The starting design is a 64-residue, three-helix minibinder that lies against the helices of bacterial ribosome-recycling factor.

Target sequence: MDPNQVVQDAKTKLAAAVEHYHEQLKTLRTGRANAAMLEGVMVEAYGQQMPLNQVSNVIAPEAQLLQITPFDPNNLEAITTAIRSNASLGLNPSDDGHVIRIPIPALTEERRREIAKQLSAKQEEAMISVRNIRHQAIDAIDKAKKDKDIGEDDAKRLTTQVEDAMQSTRTSIEAATKEKEADIMKV

Starting design: GELSIEERREVRRVAMPFDDALARGRRDDDSEEARRAAKRALAEILARKYGEEAYRLALRLLGL

In silico complex, binder last:
């Protein structure tokens, strides 16, 4: 493999590992109200199924409260029904005739501890994946040097580029972890 | 036994920089066997302090 392509392939794989970690973090419910919790909710409106965000405005005015304002007041009951009937959400919406309010249960201490364990495990897997990507790239550069495809100075330069990308990747994973930890603690 | 979250963090804090240093410090005369032996020695130190689960975690972090 072209040694310069090795560095670009490593950067691509490192970016994919960070994206995968972000997706894994989405599976960890934190107990803090977030409009994204209702992502994917479909509402029966105008004779068809419509995404919630096409029929309403969803905000989190407080940490334990979601508020939904239908664009069309006639959709109030349909929106409430769509959320209440979604068993995977486990939410109990109520309305005042104008807006729908959804209380978000606070995390118990036991549940918070379990989420923290899962977060730690996901971070470990992300770090192991990143380590393997870095080492594969470094091994390829070392092989190219031993094969005389590149000189010592070029090998050192390319290795530094991999290490810089690796450090940036670790920083991104650590930042995402700290943000998620803060979300867990805010409940 | 099972590692606490804090013990897992400490294993990572020790093993990851060690693995990084071995990757950066590669020389033409370094053998793969010597690097693997150094990694196992570190994992054994962590195992004596934190137990068998720390050993397994350290091996994964070190690529063994």

Binder helix 1 makes most of the contacts. Its Arg8 and Arg12 pair with the target's Glu124, its Met16 rests against target Met127 and Arg170, and its Asp19 and Asp20 face a basic patch formed by target Arg131, Arg134 and Arg170. The following loop adds salt bridges, and helix 3 lies across target Glu124 and Ile128. Throughout, residues numbered above 64 belong to the target.

All structures here are computed, and every statement about binding comes from a predicted score for the interface, not from a measurement. Each trial edits the best design so far, called the incumbent.

## Trial 1: D19Q

What does D19Q do in helix 1? Predicted binding is far weaker. Asp19 forms salt bridges with target Arg131 and Arg134 and a hydrogen bond to His135, whereas the Gln19 variant cannot be placed reliably. Glutamine can hydrogen bond but is neutral, so this basic patch probably needs the negative charge.

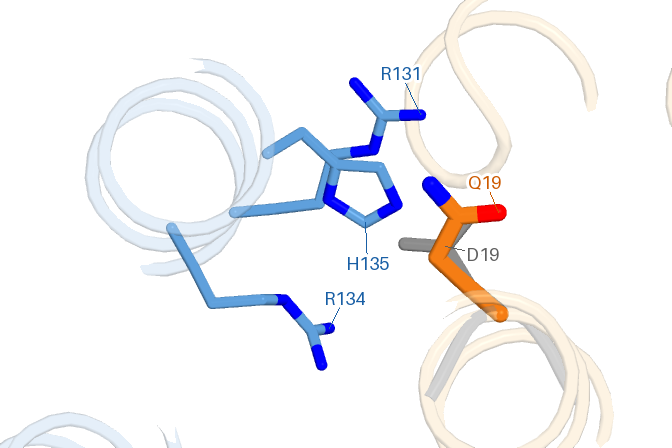
D19Q laid onto the incumbent's pose, with the old side chain gray, the new one orange, and target Arg131, Arg134 and His135 blue. The close-ups each come from a single predicted structure, whose polar contacts are dashed; only those that persist from model to model count as bonds in the text.

## Trial 2: I5L and L62M

How do I5L in helix 1 and L62M in helix 3 fare together? The pair scores above the start and becomes the incumbent. Leu5 keeps isoleucine's contacts with target Ala116 and Lys117, and Met62 keeps the backbone hydrogen bond to Arg131, while Asp19 loses its bridge to Arg134. These contacts do not explain the gain, and neither edit can be credited alone.

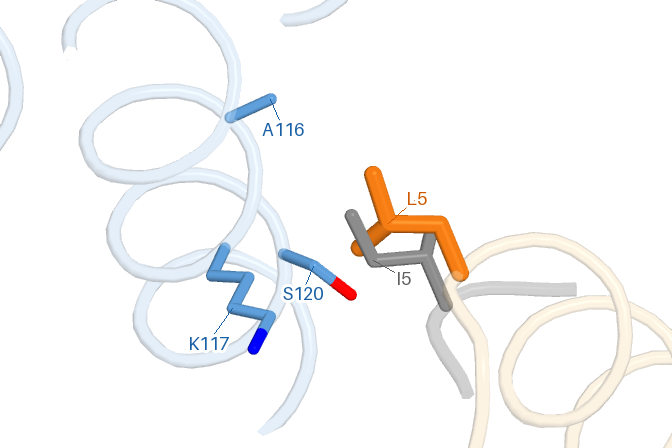
I5L beside target Ala116, Lys117 and Ser120.

## Trial 3: R60H

What follows from R60H in helix 3? It is expected to reduce affinity. Both side chains touch target Ile128, but only arginine forms a salt bridge with Glu125. Histidine, shorter and mostly neutral, is probably a poor partner for that carboxylate.

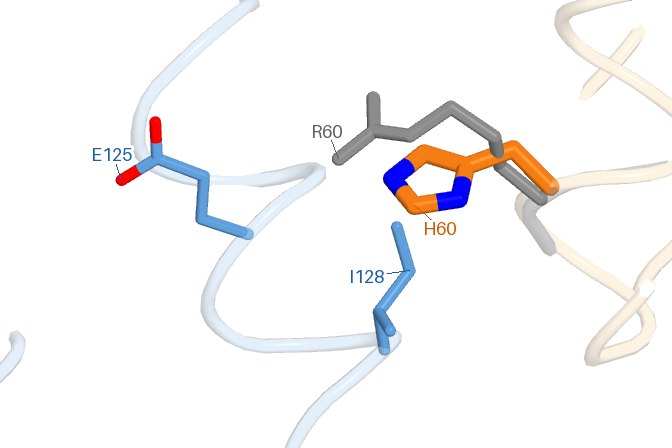
R60H with target Glu125 and Ile128.

## Trial 4: R9Q

Where does R9Q, in helix 1, leave the design? The variant is inferior by the score. Arg9 only grazes target Glu181, and Gln9 has no lasting partner. Contacts from binder Leu5 to Lys117 and Arg24 to Glu163 also disappear, although Arg26 gains a bridge to Asp142. Arginine may offer a longer-range attraction to Glu181 that glutamine lacks.

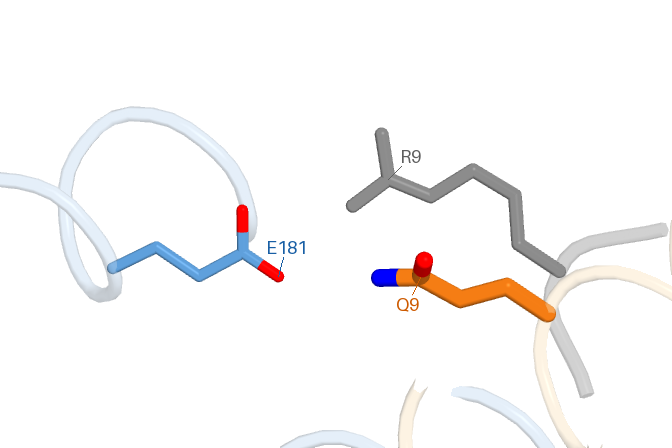
R9Q with target Glu181.

## Trial 5: A21I

How does A21I in helix 1 compare? It scores far below the incumbent. Ala21 has no persistent contact with the target, yet the Ile21 variant has no dependable binding position. Direct contacts offer no explanation, but a bulky, beta-branched residue may disturb the helix or its fit within the binder.

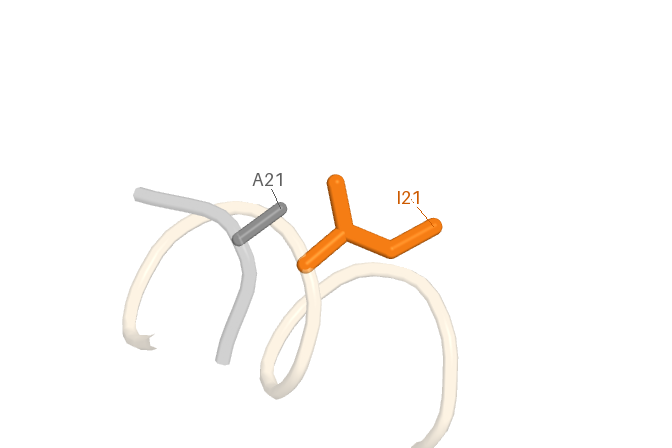
A21I, with no target residue near enough to draw.

## Trial 6: M16R

What is the effect of M16R in helix 1? A large drop in affinity is predicted. Met16 nestles against target Met127 and Arg170, while with Arg16 the binder's placement is uncertain. The edit would put a positive charge beside Arg170 in place of a nonpolar contact, which plausibly accounts for the loss.

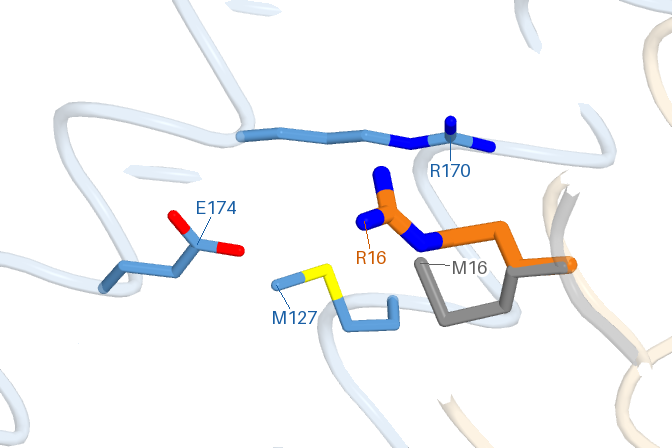
M16R overlaid on the incumbent's pose, with target Met127, Arg170 and Glu174.

## Trial 7: D19Y and R60P

What happens when D19Y and R60P come together? Predicted binding is much weaker. In the incumbent, Asp19 pairs with target Arg131, and Arg60 pairs with Glu125 and touches Ile128. The variant yields no trustworthy arrangement. Both charges are removed, and proline may also distort helix 3, but the two edits' shares cannot be separated.

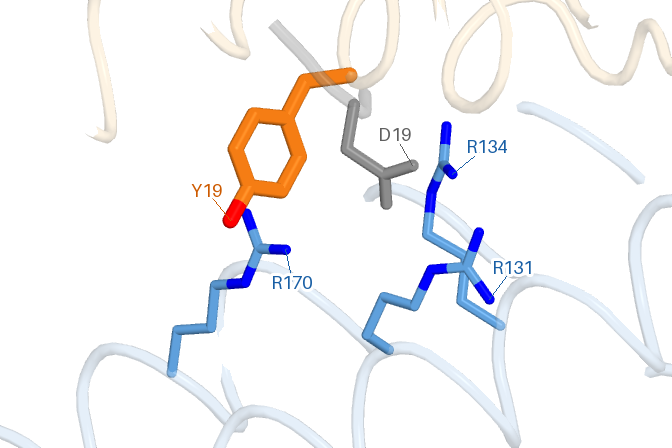
D19Y overlaid on the incumbent's pose, with target Arg131, Arg134 and Arg170.

## Trial 8: R60I

How does R60I, a nonpolar replacement, perform? It scores below the incumbent. Ile60 still meets target Ile128 but gives up the Glu125 salt bridge, and new contacts from Asp19 and Asp20 to Arg134 do not compensate. As with histidine, touching Ile128 seems insufficient without the charge.

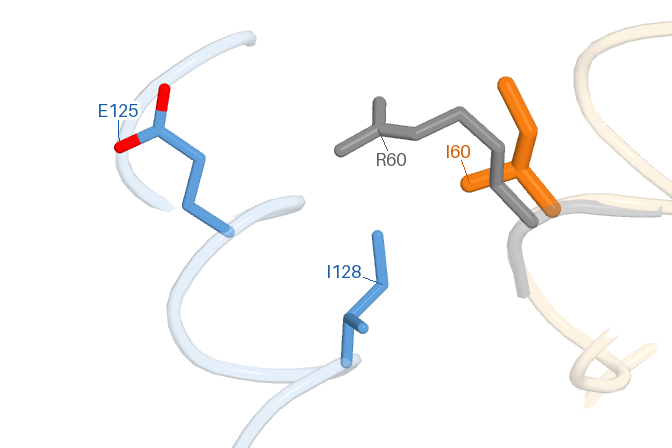
R60I beside target Glu125 and Ile128.

## Trial 9: R8W and L57M

What comes of R8W in helix 1 with L57M in helix 3? The pair is far inferior by the score. Arg8 forms a salt bridge with target Glu124 and Leu57 leans on the same residue, but the variant cannot be positioned with confidence. Trading a charge for a bulky ring is a plausible cause, though L57M may contribute.

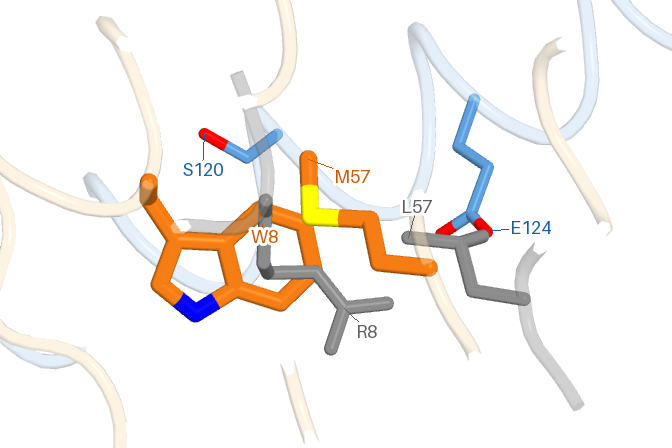
R8W and L57M with target Ser120 and Glu124.

## Trial 10: R12V

How does the design respond to R12V in helix 1? Predicted binding is weaker. Arg12 hydrogen bonds to target Ser120 and lies against Glu124 in a salt bridge, whereas Val12 touches only Met127. Other contacts along the helix shift too. A small nonpolar contact apparently cannot replace arginine's polar ones.

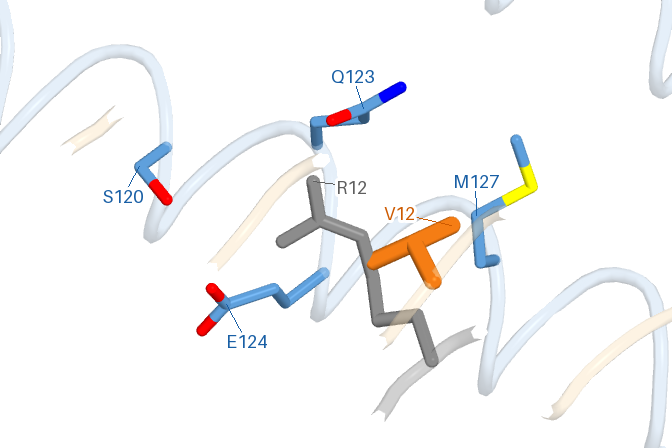
R12V among target Ser120, Gln123, Glu124 and Met127.

## Trial 11: A23M

What does A23M do late in helix 1? It is expected to enhance affinity, and it joins I5L and L62M in the incumbent. Ala23 only brushes target Arg134, while Met23 settles against both Arg134 and His135. The longer, flexible side chain probably covers surface that alanine cannot reach. Elsewhere, Arg26 gains a bridge to Asp142 and Arg24 loses contact with Glu163.

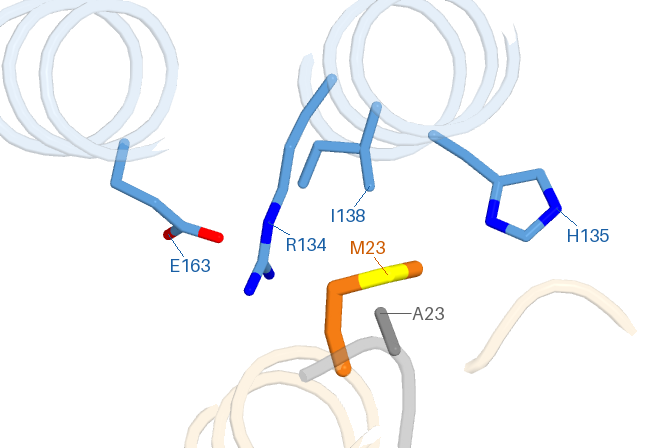
A23M with target Arg134, His135, Ile138 and Glu163.

## Trial 12: L61M

How does L61M in helix 3 fare? It scores about level with the incumbent and is not kept. Leu61 skims target Ile128 and Arg131, whereas Met61 rests on Glu124 and Ile128. Either nonpolar side chain seems acceptable, and the closer contact brings no clear benefit.

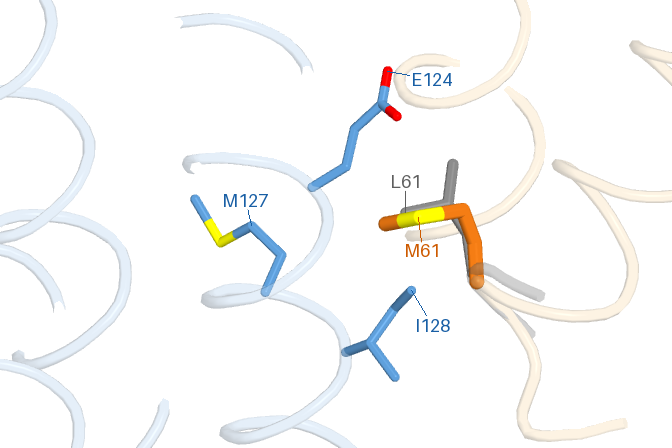
L61M beside target Glu124, Met127 and Ile128.

## Trial 13: L5F

What follows from L5F early in helix 1? The edit is expected to reduce affinity. Leu5 contacts target Ala116 and Lys117, while Phe5 keeps Ala116 but exchanges Lys117 for Ser120. The rigid ring may fit beside lysine's hydrocarbon stem less well than leucine or isoleucine does.

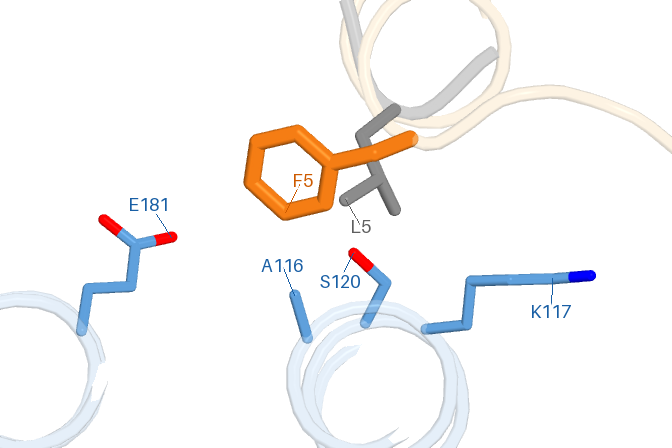
L5F with target Ala116, Lys117, Ser120 and Glu181.

## Trial 14: M23Q

Where does M23Q, a polar replacement, land? Predicted binding is essentially unchanged, so Met23 stays. Gln23 loses methionine's contact with target Arg134 but still touches His135 and adds a hydrogen bond to it. Nearby, Asp19 regains its bridge to Arg134. Taken with alanine, this suggests that reach matters more than hydrophobicity here.

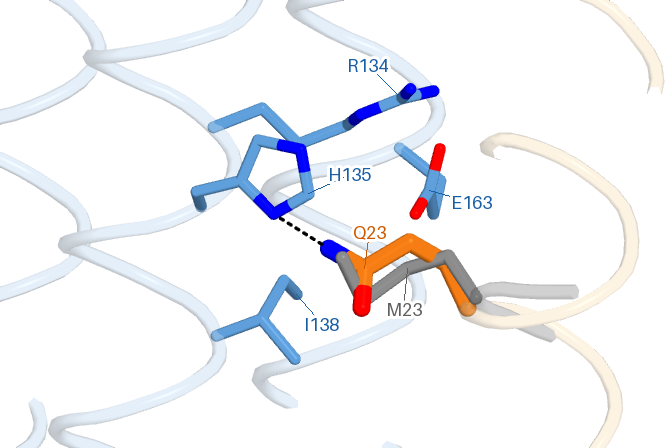
M23Q among target Arg134, His135, Ile138 and Glu163.

## Trial 15: R24D

What is the effect of R24D, a charge reversal in helix 1? The variant is superior by the score and becomes the incumbent. Arg24 sits near the like-charged target Arg134, while Asp24 makes no stable contact, so relief of repulsion is a likely reason. Asp19 also recovers its Arg134 bridge, and Met16 shifts from Arg170 to Arg131. Contacts from binder Glu2 to Lys117 and Leu5 to Ala116 are lost.

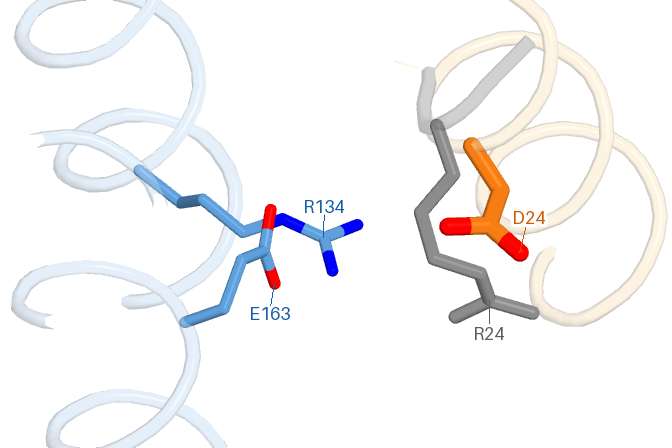
R24D with target Arg134 and Glu163.

## The resulting design

The best design overall carries I5L, A23M, R24D and L62M. It scores far above the start, and its interface is predicted with confidence.

Final design: GELSLEERREVRRVAMPFDDALMDGRRDDDSEEARRAAKRALAEILARKYGEEAYRLALRLMGL

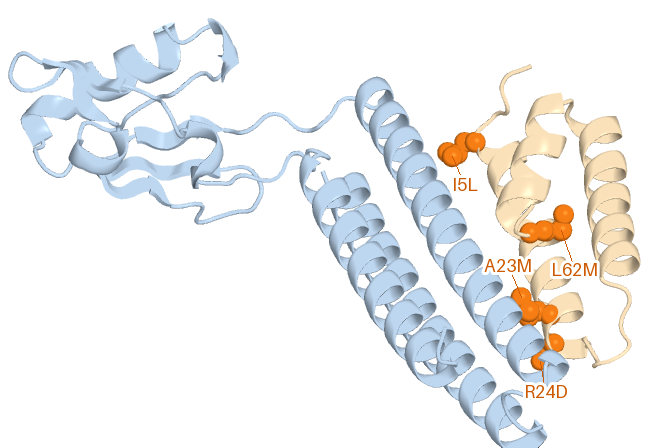
The whole final complex, with the target pale blue, the binder pale orange, and side chains that differ from the start as orange spheres.

## What this target wants

The predictions favor a binder that matches two oppositely charged patches. Target Arg131, Arg134 and Arg170 are met by aspartates at binder positions 19 and 20, preferably without an arginine at 24. Target Glu124 and Glu125 are met by arginines at 8, 12 and 60, with single edits supporting the latter two. Arginine also does better than glutamine at 9. In the loop, Arg26 and Asp28 pair with target Asp142 and Lys145, though they, like Asp20, are never edited.

Around these charges, the predictions favor an aliphatic residue at 5, methionine at 16, leucine or methionine at 61 against target Ile128, and a side chain at 23 long enough to reach His135, such as methionine or glutamine. They disfavor removing the paired charges, or placing phenylalanine at 5, arginine at 16 or isoleucine at 21.